The binder covered a largely apolar surface of the Holliday junction resolvase RecU from Clostridia, made up of strands, the face of a helix and the neighbouring loops. Whether a change strengthened or weakened binding was predicted by computation, as were all the structures, and none of it was checked by measurement.

The target sequence was: MRTGQANRGRPLEELIERAFAGLPGVQLFRQVNVWVPLKGGKRGAFPARGAPVDFVGAVHGVPVALECKEVAKGERFPLNGSRLPEKEVQAMKSFEEAGGRSFLLVAFWEPGLLAVYPFGTVEAEIASGSRSLSVEKGKMLSLSGENGVPAFNSLNLVKLLVECKAGDFGPSNA

The starting design, an 80-residue minibinder, was: GQSPLFRAFRKILIFYLAMMIKAADDPEEKEELSSYVKILRSSGPSADELKKIFRRIIELAGGNDSLRQMAEAFFRALSS

Computed backbone of the complex, before any changes:
């Protein structure tokens, strides 16, 4: 039996998709395609290989972009190019500039916490020269569930994506 | 109508256009894409204008299943 490890081979992205499936007012679209070059005449390549963020969509009318990361052990997420490539930082920033809200979501598997960071928090940590991002700098949801399969309260995440602002810290209510 | 999803999609389209503009080398293509951003930021683009822009973006981004799925959801919202 896989105790708390039944979902170890499943990325956080799958948990997010399952948690939001069928929720009223929530539509998230997984960004997995390589964008093809523009065609015709002087058209060039467009956009670079790979998805710019993991999810783009709308939550109760709020345009959101989500980038999903995971940490197996500990309570800090490394802020380096391997773990958070510059293209992903730029995509989150561009989404903010377009009027949306960008979030970094990090599953800390060992402590069983899903941390939700508004992009402004991530940007401030990078600008301060920090080499890692503490789980405590995010708004936290418990990752617990029956039979040891990780789960989180989808309605609480919806609330965070609509309401959470840069500088919000600590455990989420309800 | 003015569904919450409808309003969100205008901003999502601006995001995709911004990424496309950064990637484009051709000044004529940059200008075309920039004109769509202006329309999307205006106070009242028509549903038909939004559909045309979305279809053009899908053409330009071909093979992007996420954009096609978003366009389908958007067109459904316009029909309700």
């Amino acid at each position: 039996m896989r105790t708390g490890q039944a979902n170890r081979g499943r990325p956080l992205e799958e948990l997010i998709e399952r948690a939001f499936a069928g929720l009223p007012g929530v539509q998230l679209f997984r960004q997995v395609n390589v964008w093809v070059p523009l065609k015709g005449g002087k058209r060039g390549a467009f956009p670079a290989r790979g998805a710019p963020v993991d999810f783009v969509g709308a939550v109760h009318g709020v345009p959101v972009a989500l980038e999903c990361k995971e940490v197996a052990k500990g309570e800090r997420f490394p802020l380096n190019g391997s773990r958070l490539p510059e293209k992903e930082v730029q995509a989150m920033k561009s989404f903010e500039e377009a009027g949306g809200r960008s979030f970094l979501l990090v599953a800390f598997w060992e402590p069983g916490l899903l941390a939700v960071y508004p992009f402004g928090t991530v940007e401030a940590e990078i600008a301060s020269g920090s080499r890692s991002l503490s789980v405590e700098k995010g708004k936290m949801l418990s990752l617990s569930g029956e039979n040891g399969v990780p789960a989180f309260n989808s309605l609480n995440l919806v609330k965070l994506l609509v309401e959470c602002k840069a500088g919000d810290f600590g455990p989420s209510n309800a | 109508g003015q569904s919450p999803l409808f309003r969100a999609f205008r901003k999502i389209l601006i995001f995709y256009l911004a990424m496309m503009i950064k990637a484009a080398d051709d000044p004529e293509e940059k200008e075309e894409l920039s004109s769509y951003v202006k329309i999307l930021r205006s106070s009242g683009p028509s549903a038909d204008e939004l559909k045309k822009i979305f279809r053009r973006i899908i053409e330009l981004a071909g093979g992007n299943d996420s954009l096609r799925q978003m366009a389908e959801a958007f067109f459904r919202a316009l029909s309700s």

The binder's first helix supplied most of the initial contacts. Its Ile12 and Phe15 lay against target residues including Val56, Pro52 and Phe95, while its Tyr16 reached Gln31 and Trp35. Its fourth helix covered the target's Phe29. Each mutant was built on the running best and compared with it.

Once M20V was introduced, the design became a much weaker binder in the prediction. Met20, in the binder's first helix, had rested on the target's Phe46, whereas valine only grazed Leu38 and Ala45. The shorter, branched side chain probably could not reach the aromatic ring as the flexible methionine had.

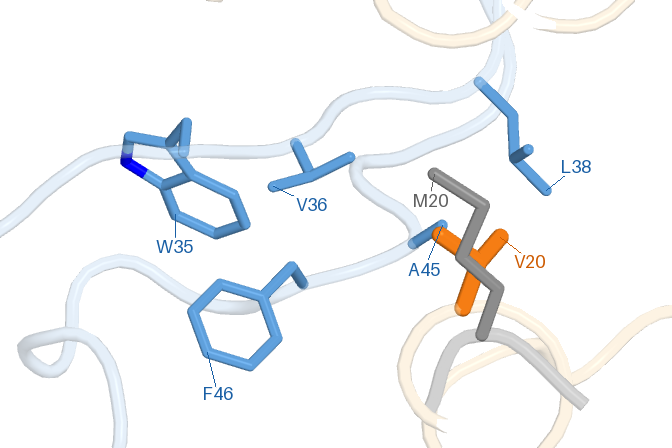
M20V near the target's Leu38, Ala45 and Phe46, with the old side chain in gray, the new one in orange and target residues in blue. In every panel, a dashed line is a polar contact in that particular model; the text follows the consensus of the predictions, so the two can differ.

Predicted affinity improved with A24T and D65E, and this mutant became the running best. In a binder loop, Thr24 met the target's Leu38, where alanine had made no lasting contact. In the fourth helix, Glu65 gave up the aspartate's faint contact with the target's Asn33, while the neighbouring Ser66 gained a hydrogen bond to the backbone of the target's Arg30. The larger threonine may have helped, but the two replacements were not separated.

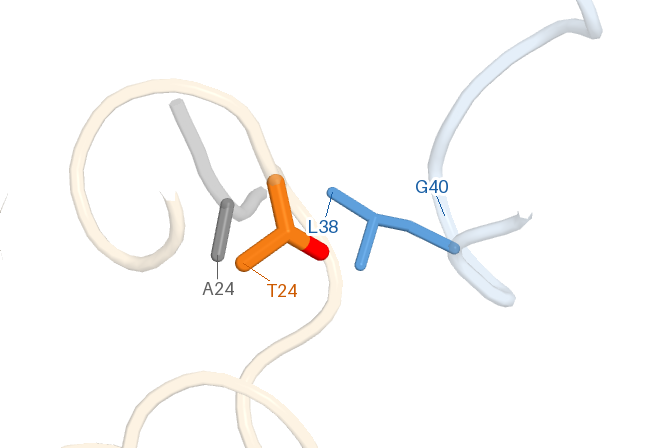
A24T beside the target's Leu38 and Gly40.

M19F with L60Y likely disfavored complex formation, according to the model. In the first helix, Phe19 kept the target's Pro52 but lost Pro47, which methionine had also touched, and the binder's Lys22 lost its hydrogen bond to the target's Ser94. In the third helix, Tyr60 settled against the target's Pro37 and Leu38 more firmly than leucine had. Either rigid ring may have fitted poorly, and both were discarded.

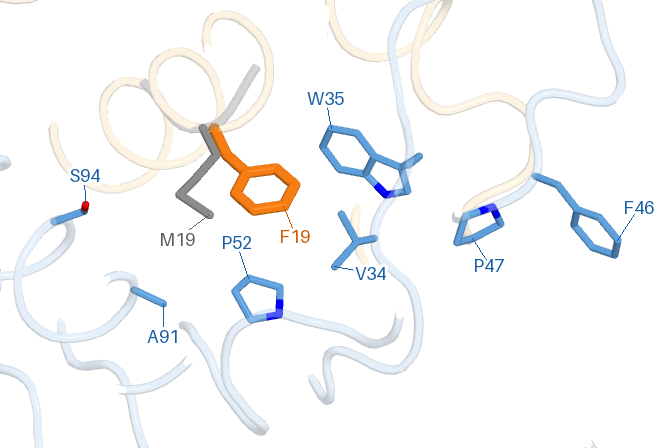
M19F among the target's Phe46, Pro47, Pro52 and Ser94.

Upon A8N and Y16T, the complex was predicted to form far less readily. In the first helix, Ala8 had sat against the target's Pro63 and Tyr16 had hydrogen-bonded to its Gln31. The mutant could not be placed reliably on the target, so its contacts were unknown. Crowding by the polar asparagine and the short reach of threonine were both plausible causes.

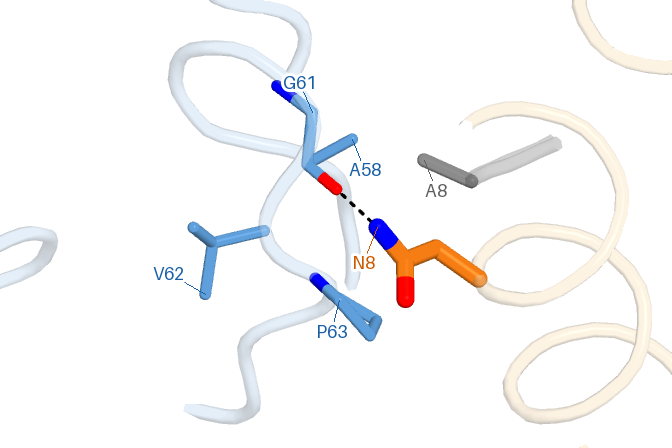
A8N with the target's Gly61, Val62 and Pro63.

The notable point about F15M with N64L was that it greatly weakened the computed interaction. The binder's Phe15 had occupied a mostly apolar patch formed by the target's Pro52, Ala91, Ser94 and Phe95, while Asn64, in a binder loop, had only brushed Asn33 and Trp35. Again no trustworthy binding mode emerged. Loss of the well-packed ring seemed the likelier cause, although the leucine could not be excluded.

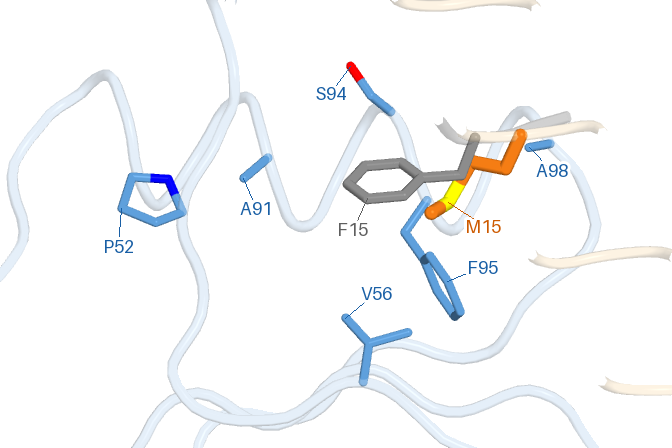
F15M among the target's Pro52, Ala91, Ser94 and Phe95.

Y16Q left the predicted affinity diminished relative to the running best. Like tyrosine, glutamine hydrogen-bonded to the target's Gln31, so that bond alone was apparently insufficient. Nearby, the binder's Phe15 lost the target's Ala91, and new contacts from Met20 to the target's Trp35 and from Glu29 to its Arg43 did not compensate. The bulk of the tyrosine ring probably helped to seat the first helix.

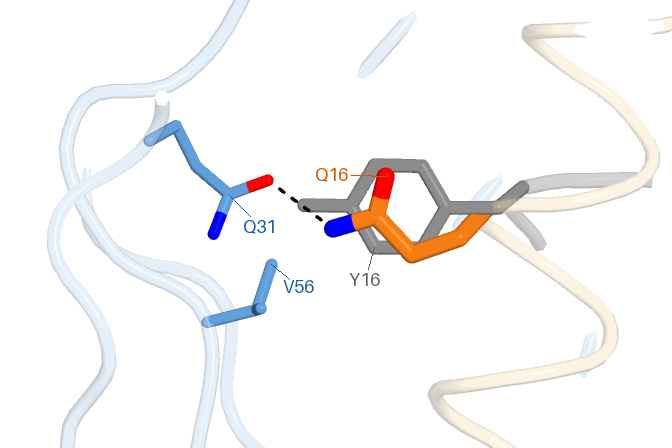
Y16Q beside the target's Gln31 and Val56.

With E29V and N64D in place, the design was predicted to bind more tightly, and both were carried forward. Valine, in the binder's second helix, gave up the glutamate's hydrogen bonds to the backbone of the target's Lys39 and Gly40. Asp64, however, hydrogen-bonded to the target's Trp35 and lay against it, where asparagine had made only glancing contact. The binder's Ala61 also reached Trp35, and its Met19 reached Ala91. A carboxylate is a strong hydrogen-bond acceptor, which suggested a role for Asp64, though this pair alone could not establish it.

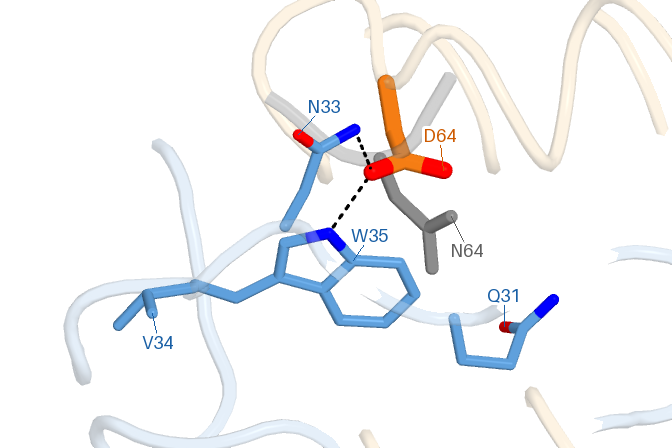
N64D beside the target's Asn33, Val34 and Trp35.

Computed affinity was severely compromised by Y16S with D25V. The binder's Tyr16 had been bonded to the target's Gln31 and packed against Trp35, and serine kept neither contact. Loop position 25 had no persistent contact as either residue, although the adjacent Asp26 newly engaged the target's Lys39 and Gly40. The gap left by tyrosine was the most plausible explanation, but its effect was not isolated.

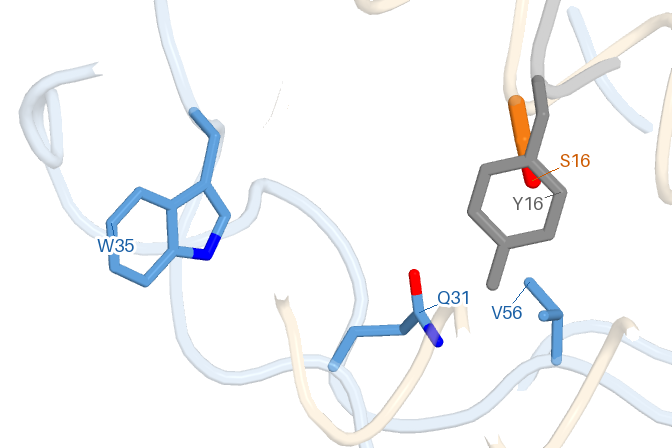
Y16S with the target's Gln31, Trp35 and Val56.

F9Y was predicted to favor complex formation and became the running best. Phe9, in the first helix, had only skimmed the target's Gln27 and Phe29, whereas tyrosine formed a hydrogen bond to Gln27. The added hydroxyl presumably gave a loosely engaged ring a polar partner on the target's strand, outweighing the lost contact between the binder's Met19 and the target's Ala91.

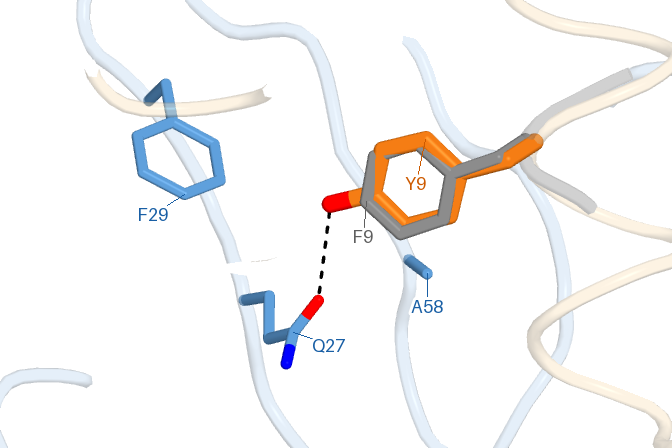
F9Y beside the target's Gln27, Phe29 and Ala58.

Upon the reversion D64N, the modelled complex formed less readily. In the running best, the binder's Asp64 had hydrogen-bonded to the target's Asn33 and Trp35 and rested against the latter. Asparagine held none of these contacts, and the binder shifted on the target. Because the two side chains are nearly equal in size, this single replacement pointed to the carboxylate as the useful feature.

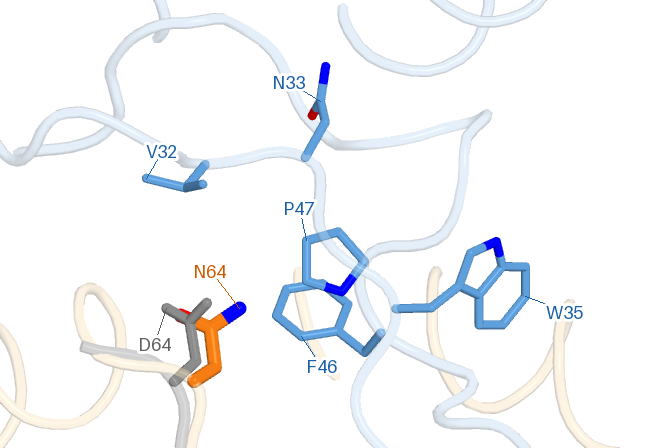
D64N with the target's Val32, Asn33 and Trp35.

The main finding for Y16E was that it weakened the predicted interaction. The binder's tyrosine had bonded to the target's Gln31 and lain against Trp35 and Val56, but glutamate only brushed Gln31 and Val56. Other first-helix contacts rearranged, with Tyr9 losing its bond to the target's Gln27 and Ile12 losing Pro63. A charged, ringless side chain seemed a poor match for this partly apolar site.

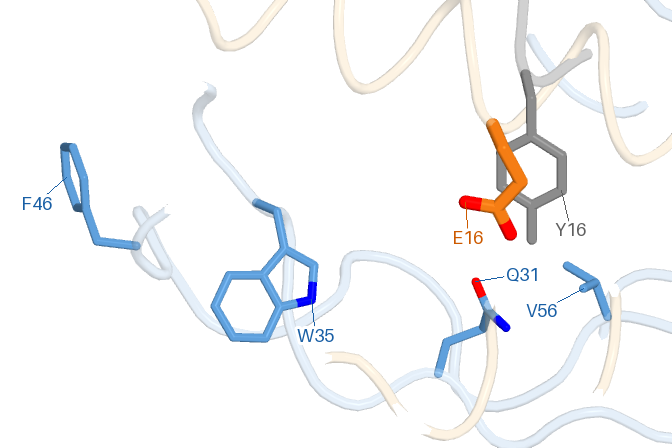
Y16E among the target's Gln31, Trp35 and Val56.

For I58V with M70I, computed affinity fell below that of the running best. Position 58, in the binder's third helix, had no stable target contact before or after, and position 70, in the fourth, lay against the target's Phe29 in both designs. The contacts therefore did not explain the loss, which may have reflected altered packing within the binder.

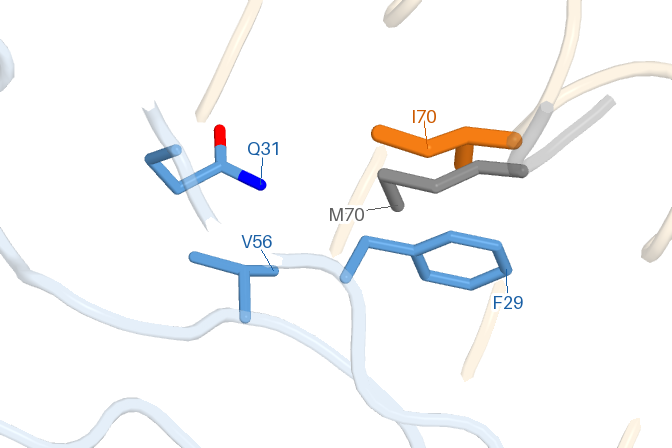
M70I beside the target's Phe29, Gln31 and Val56.

Once D64N and M70I were combined, the design was again expected to be a weaker binder. Its Ile70 remained on the target's Phe29, and its Asn64 touched Trp35 but lacked the aspartate's hydrogen bonds. The binder's Lys11, Tyr16 and Ser66 also lost their links to the target's Ala98, Val56 and Gln31, respectively. Since D64N had been unfavorable alone, this mutant said little about the isoleucine.

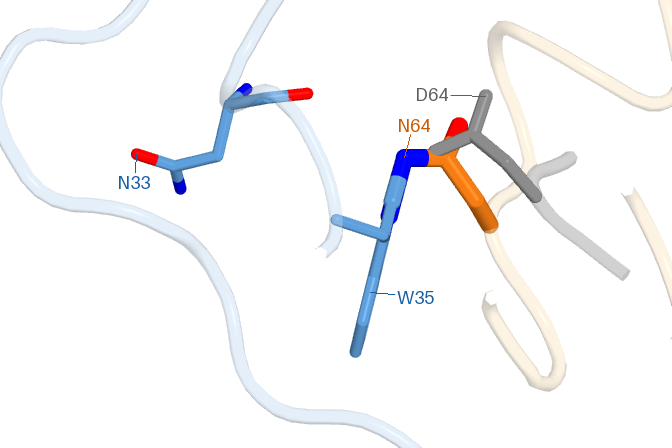
D64N beside the target's Asn33 and Trp35.

Predicted affinity was heavily compromised by A8K with D64K. The binder's Ala8 had fitted against the target's Pro63, and its Asp64 had bonded to Asn33 and Trp35, but the mutant yielded no dependable arrangement on the target. A long lysine may have crowded the first site, while at the second it reversed the charge and could not accept hydrogen bonds. Either might have sufficed.

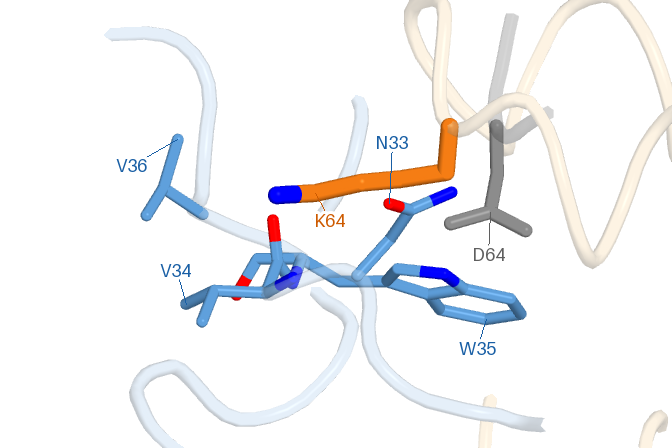
D64K, laid onto the earlier design's pose, with the target's Asn33, Val34 and Trp35.

S43P with M70I likely disfavored complex formation, by the same calculations. Position 43, in a binder loop, made no lasting target contact as serine or proline. The binder's Ile70 still met the target's Phe29, and its Met19 regained Ala91, so the contacts offered no explanation. Every mutant carrying M70I had fared worse, which suggested that a β-branched residue suited this helical site less well than methionine, although it was never tested alone.

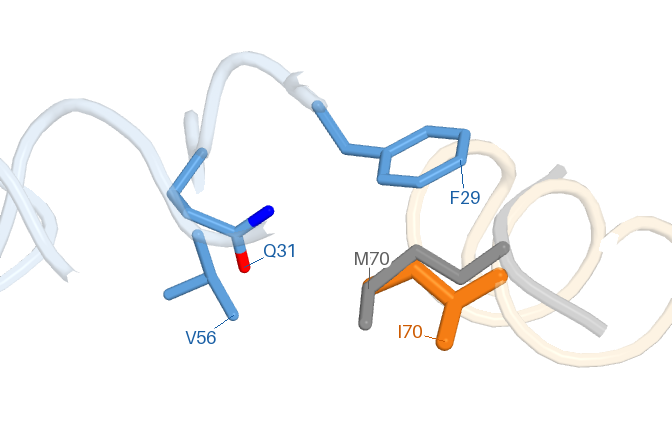
M70I with the target's Phe29, Gln31 and Val56.

Upon S42N, the complex was predicted to form about as readily as before, and the running best was retained. Neither side chain at this binder loop position held any contact with the target. Exchanging small polar residues away from the interface would be expected to matter little.

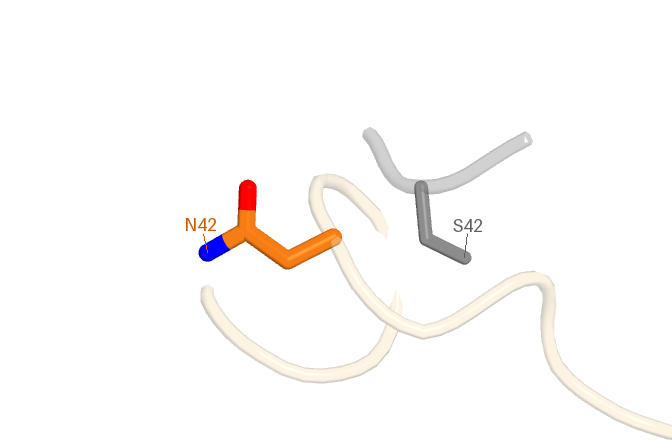
S42N, with no target residue close enough to be drawn.

What stood out about I12L with A23L was that it sharply weakened the modelled interaction. In the first helix, Leu12 kept the target's Val56, Gly57 and Phe95 but lost Pro63, while Leu23 met Phe46 instead of the Pro47 that alanine had touched. The binder's Tyr9 lost its hydrogen bond to the target's Gln27, and its Lys11 lost Ala98. The different branching at position 12 or the extra bulk at 23 may have displaced the helix.

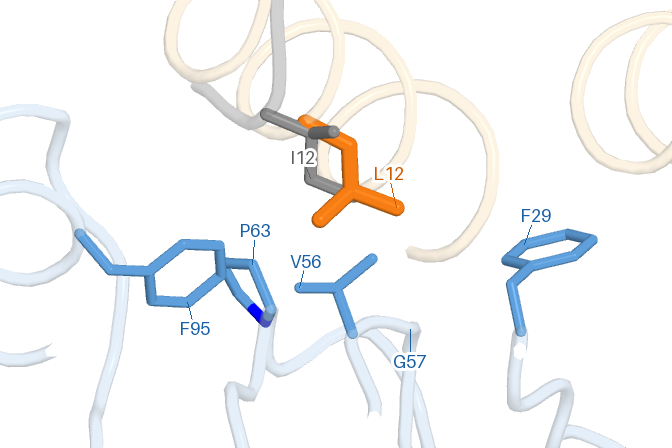
I12L among the target's Val56, Gly57, Pro63 and Phe95.

The best design overall was the one reached with F9Y, which also carried A24T, E29V, N64D and D65E. It was predicted to bind far better than the starting design, and its interface was modelled with confidence.

Its sequence was: GQSPLFRAYRKILIFYLAMMIKATDDPEVKEELSSYVKILRSSGPSADELKKIFRRIIELAGGDESLRQMAEAFFRALSS

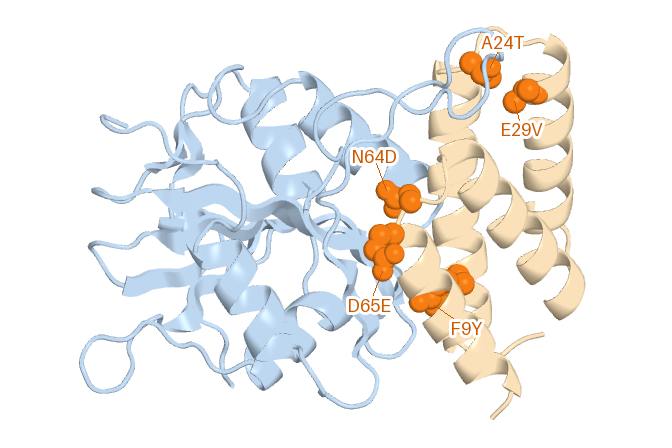
The final complex, with the target in pale blue, the binder in pale orange and side chains that differ from the start as orange spheres.

Taken together, the predictions favored a closely fitted apolar first helix supported by well-placed hydrogen bonds. The clearest preferences, each backed by a single replacement, were for binder Tyr9 bonding to the target's Gln27, Tyr16 bonding to Gln31 while covering Trp35 and Val56, a long Met20 reaching Phe46, and an acidic Asp64 engaging Asn33 and Trp35. Paired replacements suggested, less firmly, keeping a small Ala8 against the target's Pro63, Ile12 over Val56 and Gly57, an aromatic Phe15 beside Phe95, a flexible Met19 on Pro52, a small Ala23 by Pro47, and Met70 on Phe29. The predictions argued against shortening residue 20, removing the ring at 16 or giving up the carboxylate at 64, and more tentatively against enlarging either alanine. A hydrogen bond to the target's Gln31 was not enough by itself, and the best-predicted design paired it with side chains that also filled the surrounding surface.